# Nanobody variants against a clostridial DUF4259 protein

The target was a DUF4259 domain-containing protein from Clostridia.

Target sequence: MGIWGLDIYDDDLAMDIKREFEEYLEQGMDENEALEEVIFNNDSLLEEVEECGTFILVLGVLLKENQITNSKIDKLLRELKNNKEYWNYVRDNSNDLYESRMDLLKELI

Starting nanobody, numbered sequentially along the chain: QLQLVESGGGLVQAGGSMRLSCAASRNVYVWEVGWHRQAPGKQRELVAKIDRDETDYADSVKGRFTISRDNTKNTVYLQMNSLKVEDTAVYYCAAFKPRKKKTYWGQGTQVTVSS

Predicted starting complex, target first:
Amino acid sequence: MGIWGLDIYDDDLAMDIKREFEEYLEQGMDENEALEEVIFNNDSLLEEVEECGTFILVLGVLLKENQITNSKIDKLLRELKNNKEYWNYVRDNSNDLYESRMDLLKELI
Amino acid sequence: QLQLVESGGGLVQAGGSMRLSCAASRNVYVWEVGWHRQAPGKQRELVAKIDRDETDYADSVKGRFTISRDNTKNTVYLQMNSLKVEDTAVYYCAAFKPRKKKTYWGQGTQVTVSS
């Protein structure tokens, strides 16, 4: 399977989010505490059509990589599936990116 | 929602030392946290700031003031040494949230340096 994640981590935003998450783990937070802090600090991204999907997808990837669940993130992933504004934006910029990001979402749901 | 509470201010003799504390209601490690001061009749000015492990200081306080933090207490400190009458001001803690243009401010603590 391993075809997801590479494209997401080519994005500077996704890498910044992952780095912040790892910094909280280094401070001694558990994974759920760390994800909650990441969401709190970056919640304004959820209001940005161009960035919201990247943010939500990297949160989903972090859940999978750490073998944890989080109901807030699960809800965001399901809402992203139906976010027409985001998917139109991505498709208008790159069909390849659209297909890659949609495939990633399907793996995370 | 972030709350910041300053403490440690008061009256101190010129040449003396004082430590201010800024207690945050949440972890602020990835926030830019700074100390600002406002003297009577003057504009508020940045004194020192810390962002993760990086610090920066106003020229007027370099070598005399040190900003630091204790993440276990969500607290940022300003150690002020070799105080001068010119350092008299209300000192405010401020935290700037990542990716937002929003700054959270404390209520301030008075520092008075007597001659």
């Amino acid at each position: 399977m391993g075809i997801w994640g590479l494209d997401i981590y080519d994005d500077d935003l996704a890498m910044d989010i992952k780095r912040e998450f790892e910094e909280y783990l280094e401070q001694g937070m558990d994974e759920n505490e760390a994800l909650e802090e990441v969401i709190f600090n970056n919640d304004s991204l959820l209001e940005e059509v161009e960035e919201c999907g990247t943010f939500i997808l990297v949160l989903g990837v972090l859940l999978k990589e750490n073998q944890i669940t989080n109901s807030k993130i699960d809800k965001l992933l399901r809402e992203l599936k139906n976010n027409k504004e985001y998917w139109n934006y991505v498709r208008d910029n790159s069909n390849d990116l659209y297909e890659s990001r949609m495939d990633l979402l399907k793996e995370l749901i | 929602q972030l709350q910041l509470v300053e403490s440690g201010g008061g009256l101190v003799q010129a040449g003396g030392s004082m430590r201010l504390s800024c207690a945050a209601s949440r972890n602020v490690y990835v926030w830019e946290v700074g100390w600002h001061r406002q003297a009577p009749g003057k504009q508020r000015e940045l004194v020192a700031k810390i962002d993760r492990d990086e610090t920066d200081y106003a020229d007027s306080v370099k070598g005399r003031f040190t900003i630091s933090r204790d993440n276990t207490k969500n607290t940022v400190y300003l150690q002020m040494n070799s105080l001068k009458v010119e350092d008299t001001a209300v000192y405010y803690c401020a935290a700037f949230k990542p990716r937002k243009k929003k700054t959270y401010w404390g209520q301030g603590t008075q520092v008075t340096v007597s001659s």

All structures and binding outcomes described here were predicted by computation, and none was measured.

## 1. W31Q

W31Q, in CDR1, was computed to be unfavorable, so the starting design remained the incumbent. The tryptophan had rested against target Phe40 and hydrogen-bonded to target Asn41, whereas the glutamine variant could not be placed reliably. Glutamine can still form hydrogen bonds, so the missing indole surface probably mattered.

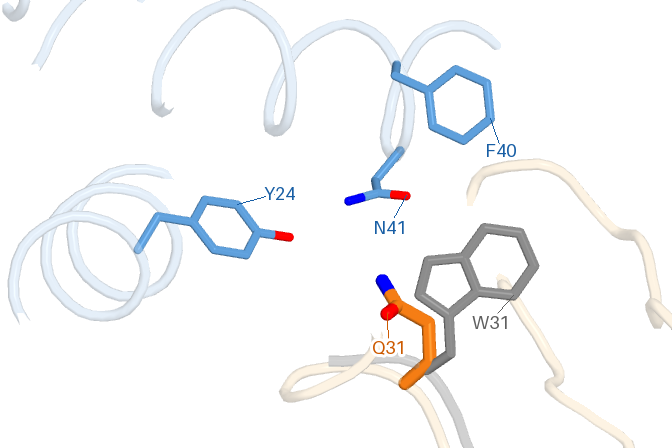
W31Q with target Tyr24, Phe40 and Asn41, showing the old side chain in gray, the new one in orange and target residues in blue. Only one of the repeated predictions is pictured each time, with dashes for its possible hydrogen bonds; the text goes by what most predictions agree on, which may be fewer bonds.

## 2. K100Y

The predicted effect of K100Y, in CDR3, was negative. The lysine had formed a salt bridge with target Asp43 and lain against target Ser44. Tyrosine gave no dependable binding geometry, perhaps because a neutral ring suited this acidic spot poorly.

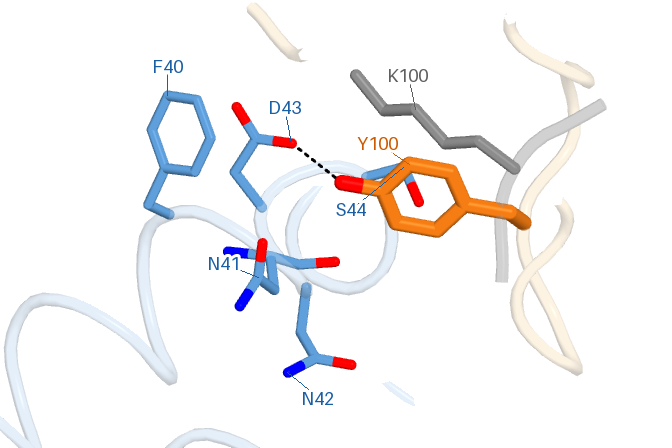
K100Y beside target residues Phe40 through Ser44.

## 3. K100P

K100P came out behind in the prediction, with its placement on the target uncertain. Proline removed the charge that had paired with target Asp43, and it also restricts the backbone. Either could have contributed.

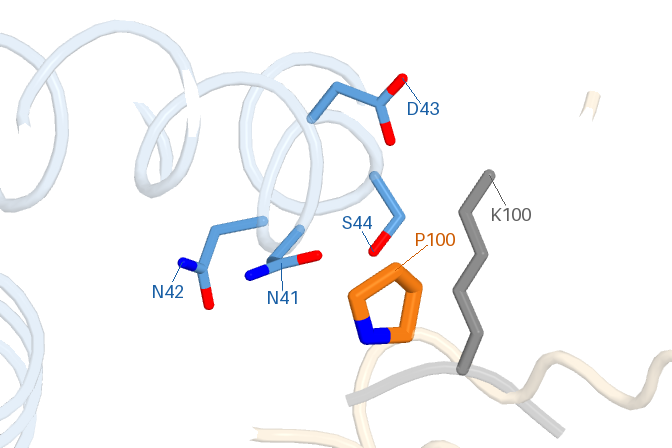
K100P laid onto the earlier design's pose, with target Asn41 through Ser44.

## 4. K102A

K102A came out ahead in the prediction and became the incumbent. Neither lysine nor alanine at this CDR3 position touched the target consistently, but the neighboring binder Lys101 gained contact with target Ser44. The benefit may have come indirectly, through the way the loop settled.

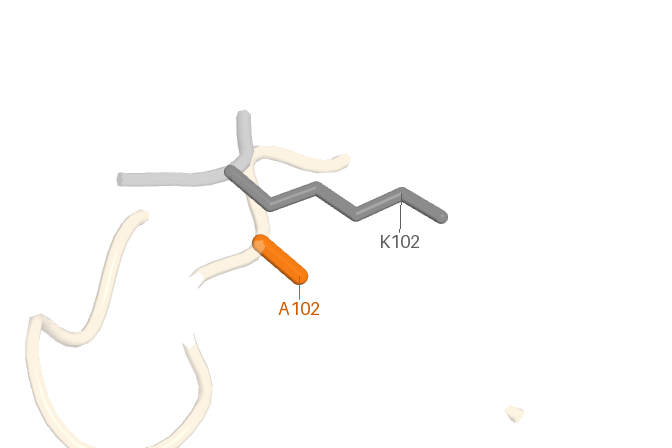
K102A, with no target residue near enough to draw.

## 5. K100L

K100L was computed to be strongly unfavorable. In the new incumbent, binder Lys100 had no persistent target contact, yet replacing it with leucine left no convincing bound arrangement. No lost contact explained a penalty this large.

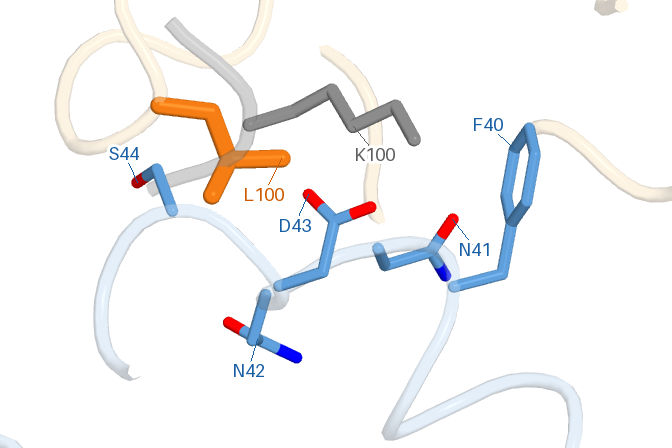
K100L laid onto the earlier design's pose, with target Phe40 through Ser44.

## 6. K97P

For K97P, in CDR3, the predicted effect was negative. Lysine had leaned on target Asn41, while proline found no lasting partner. Binder Tyr29 also lost contact with target Glu23, as did binder Lys101 with target Ser44, suggesting a disturbance beyond the mutated site.

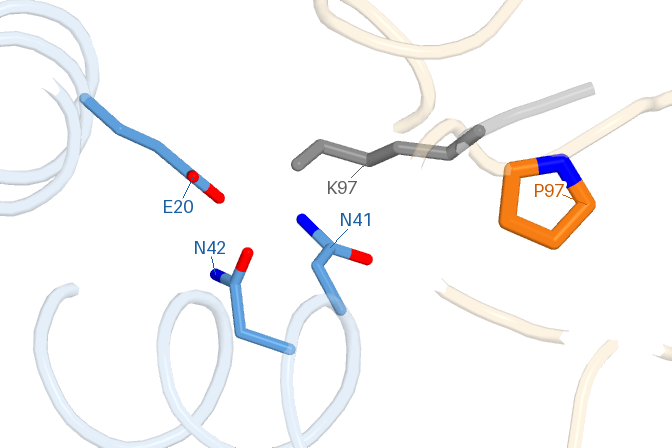
K97P with target Glu20, Asn41 and Asn42.

## 7. K100M

K100M fell behind the incumbent in the prediction. Methionine only grazed target Ser44, and the lysine had held no regular contact, so the contacts explained little. Methionine resembles lysine in length and flexibility, which hinted that positive charge was useful near this acidic target.

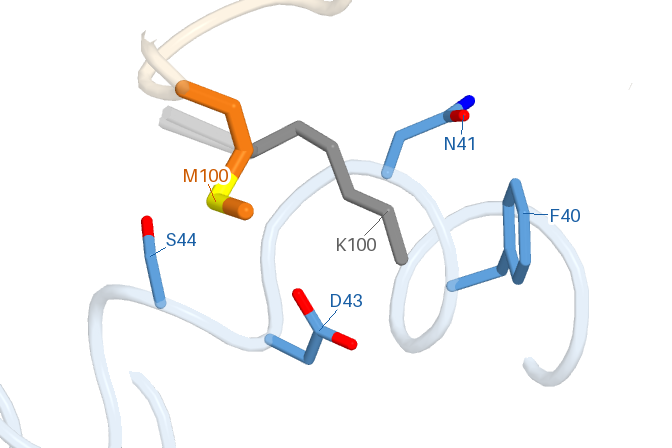
K100M with target Phe40, Asn41, Asp43 and Ser44.

## 8. D51V

D51V, in CDR2, was computed to be favorable and was carried forward with K102A. Neither aspartate nor valine engaged the target steadily. Removing a negative charge may have eased long-range repulsion, though no direct contact accounted for the gain.

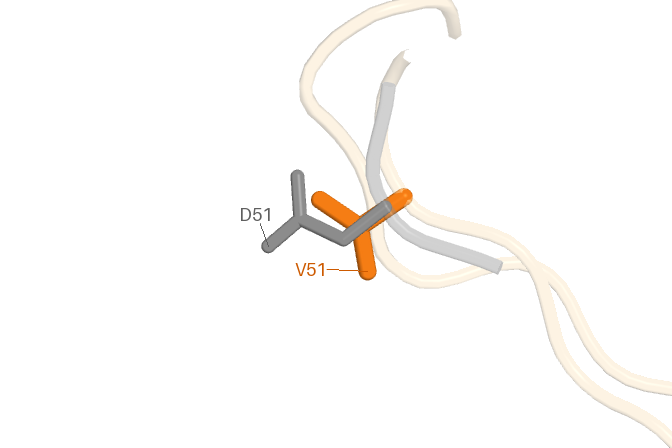
D51V, with no target residue close enough to show.

## 9. R99N

The CDR3 mutation R99N had a negative predicted effect. Asparagine preserved the hydrogen bond to target Asn42 but lost arginine's packing against target Leu45, while binder Tyr29 picked up contact with target Gln27. The position seemed to need arginine's reach or charge as well as a hydrogen bond.

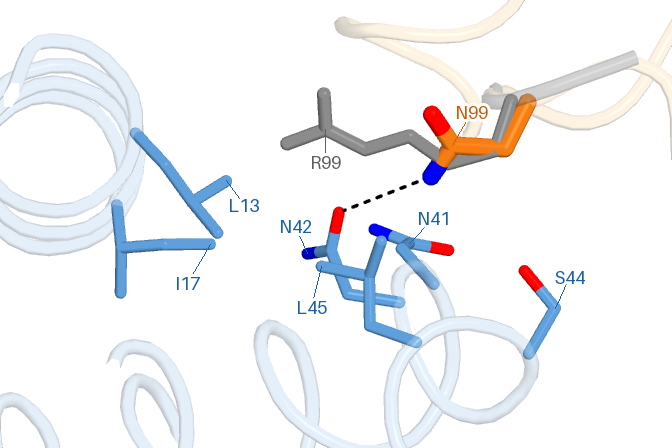
R99N with target Leu13, Ile17, Asn41, Asn42, Ser44 and Leu45.

## 10. R26V

R26V, in CDR1, came out far behind in the prediction. Valine still lay against target Phe40 but could not reproduce arginine's salt bridge to target Glu37, a likely source of the penalty.

CDR3 rearranged too. Binder Lys97 exchanged its bonds to the target's Phe40 backbone and Asp43 for bonds to Glu20 and Asn42. Binder Arg99 traded its hydrogen bond to target Asn42 for one from its backbone to target Ser44.

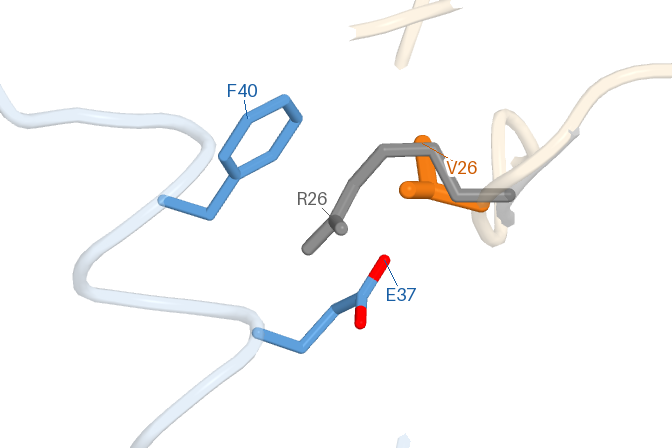
R26V with target Glu37 and Phe40.

## 11. Y29H

Y29H, in CDR1, was computed to be about neutral, and the incumbent stayed. Histidine kept tyrosine's packing on target Glu23, added a hydrogen bond to it and reached target Tyr24. Meanwhile binder Arg52 came close to target Arg19, and their like charges may have offset those gains.

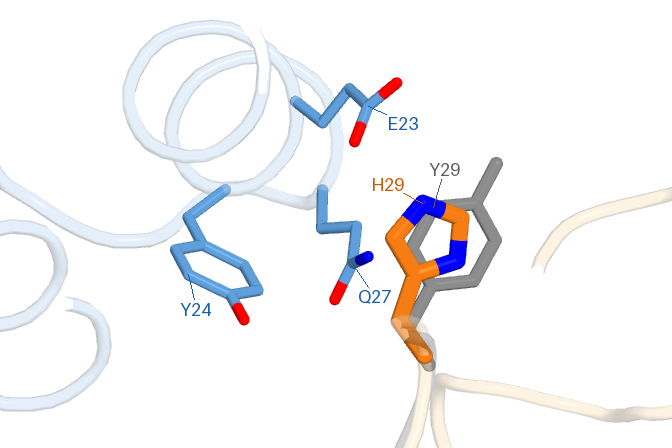
Y29H with target Glu23, Tyr24 and Gln27.

## 12. R26H

The prediction put R26H behind the incumbent. Histidine retained contact with target Phe40, but the salt bridge to target Glu37 became a hydrogen bond. The backbone of binder Asn27 also bonded to that glutamate, and binder Arg52 approached target Arg19. A shorter, mostly neutral side chain apparently stood in only partly for arginine.

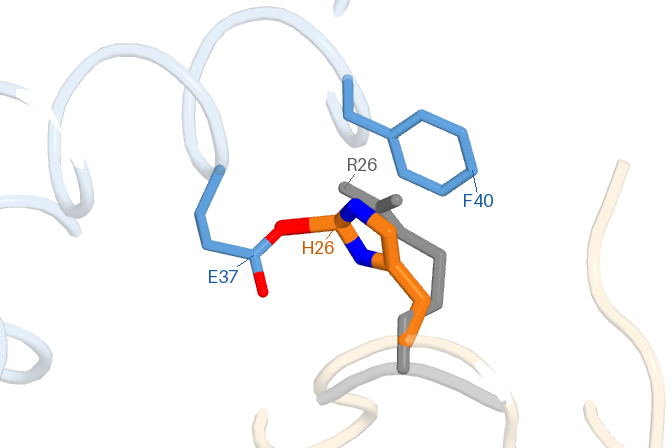
R26H with target Glu37 and Phe40.

## 13. P98D

The predicted effect of P98D was positive, and it joined K102A+D51V in the incumbent. Proline had only brushed target Asn41, and aspartate only brushed target Ser44.

The larger changes lay elsewhere. Binder Arg99 gained packing against target Leu13 and Asp16, and binder Lys97 hydrogen-bonded to target Asn42 while releasing the target's Phe40 backbone and Asp43. Binder Trp31 lost contact with target Phe40. Removing proline's constraint plausibly let CDR3 seat better, despite the added negative charge.

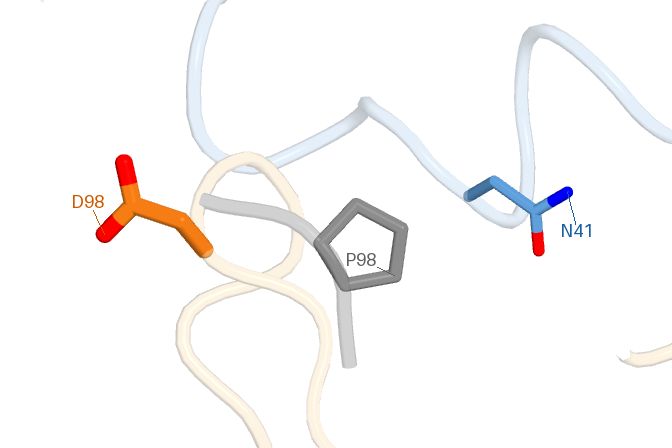
P98D with target Asn41.

## 14. R99S

R99S was computed to be highly unfavorable. Arginine had nestled among target Leu13, Asp16, Asn42 and Leu45, forming a salt bridge to Asp16 and bonding through its backbone to target Ser44. Serine held none of these.

Binder Lys97 also let go of target Asn42, and binder Lys100 of target Phe40. New packing by binder Asn27, Trp31 and Asn71 on target Tyr24, Phe40 and Gln27, respectively, did not compensate. The arginine appeared to anchor the loop.

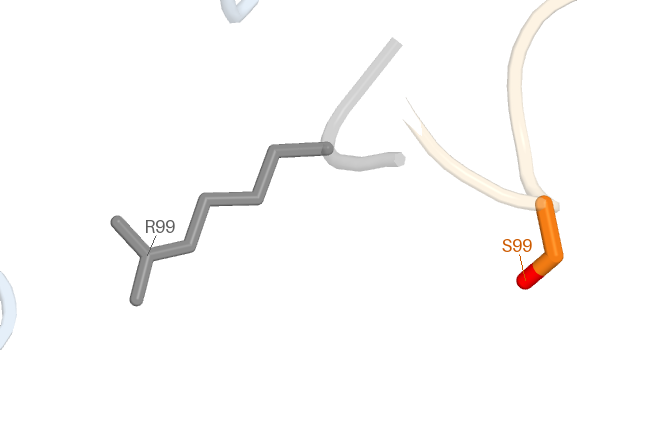
R99S with the old binder laid onto the new pose and no target residue near enough to draw.

## 15. W31Y

W31Y came out behind in the prediction. Like tryptophan, tyrosine packed against target Asn41 and hydrogen-bonded to it, but binder Lys100 lost its backbone-to-backbone bond with that residue. Binder Val30 and Asn71 gained packing on target Tyr24 and Gln27, respectively, and binder Lys97 formed a salt bridge with target Glu20. The larger indole may have seated the nanobody more favorably.

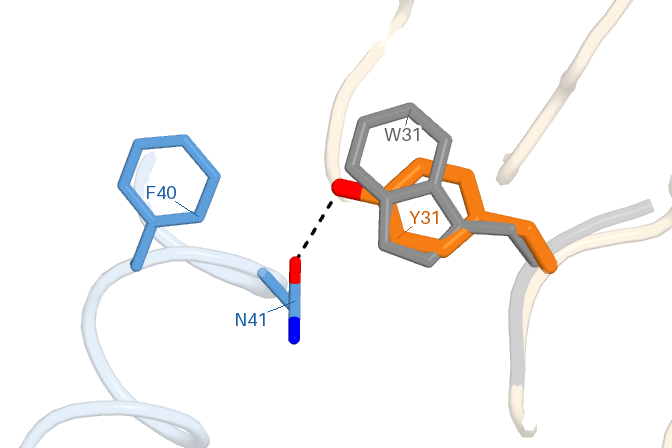
W31Y with target Phe40 and Asn41.

## 16. R26K

R26K had a negative predicted effect. Lysine kept both the salt bridge to target Glu37 and the packing on target Phe40, and added a hydrogen bond to target Asn41. Binder Tyr29 also reached target Gln27, and binder Lys97 paired with target Glu20. These contacts did not explain the decline, although arginine's flat guanidinium group may have fitted the site better.

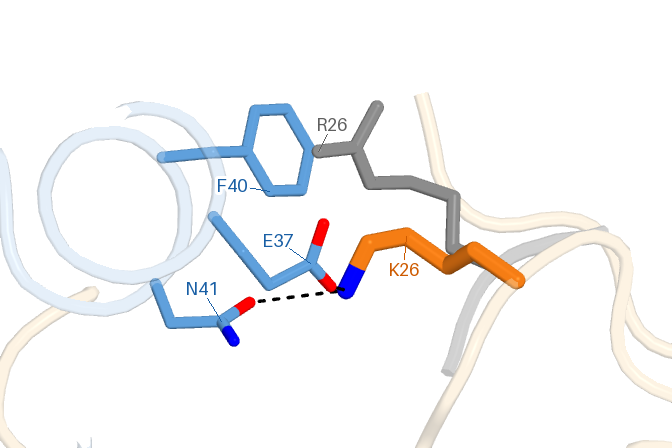
R26K with target Glu37, Phe40 and Asn41.

## The final design and what the target wants

The best design was D51V+P98D+K102A. It came out far ahead of the start in the prediction, with a confidently modelled interface.

Final sequence: QLQLVESGGGLVQAGGSMRLSCAASRNVYVWEVGWHRQAPGKQRELVAKIVRDETDYADSVKGRFTISRDNTKNTVYLQMNSLKVEDTAVYYCAAFKDRKKATYWGQGTQVTVSS

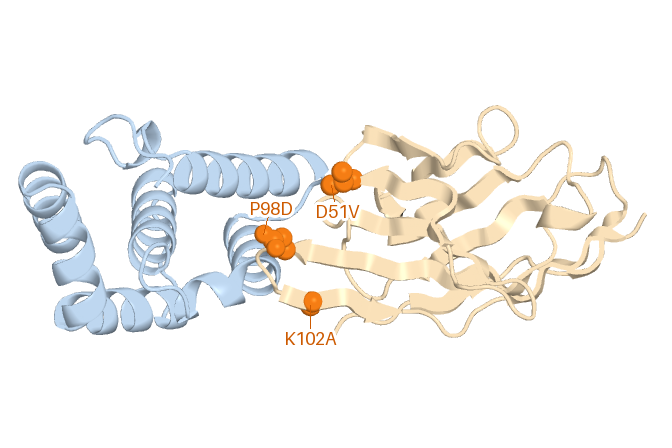
The whole final complex, with the target in pale blue, the binder in pale orange and side chains that differ from the start as orange spheres.

The predictions favored long, basic binder side chains that combined a salt bridge with packing: Arg26 at target Glu37 and Phe40, Arg99 at target Asp16, Leu13 and Leu45, and Lys100 at target Asp43, Phe40 and Asn41. They also favored the binder's large Trp31 against target Asn41, and Lys97 beside target Asn41 and Asn42. Binder Asn27, Tyr29, Val30 and Arg52 extended the interface over target Glu20, Glu23, Gln27 and Met29, but only Tyr29 was varied there, and it tolerated histidine.

The predictions argued against shortening or neutralizing binder residues 26, 99 and 100, using even lysine at 26, shrinking Trp31, or placing proline at 97 or 100. They favored binder Val51, Asp98 and Ala102, which made little or no target contact and presumably acted indirectly. Because P98D and K102A both lowered the net charge, the placement of positive charge seemed to matter more to this acidic target than its total.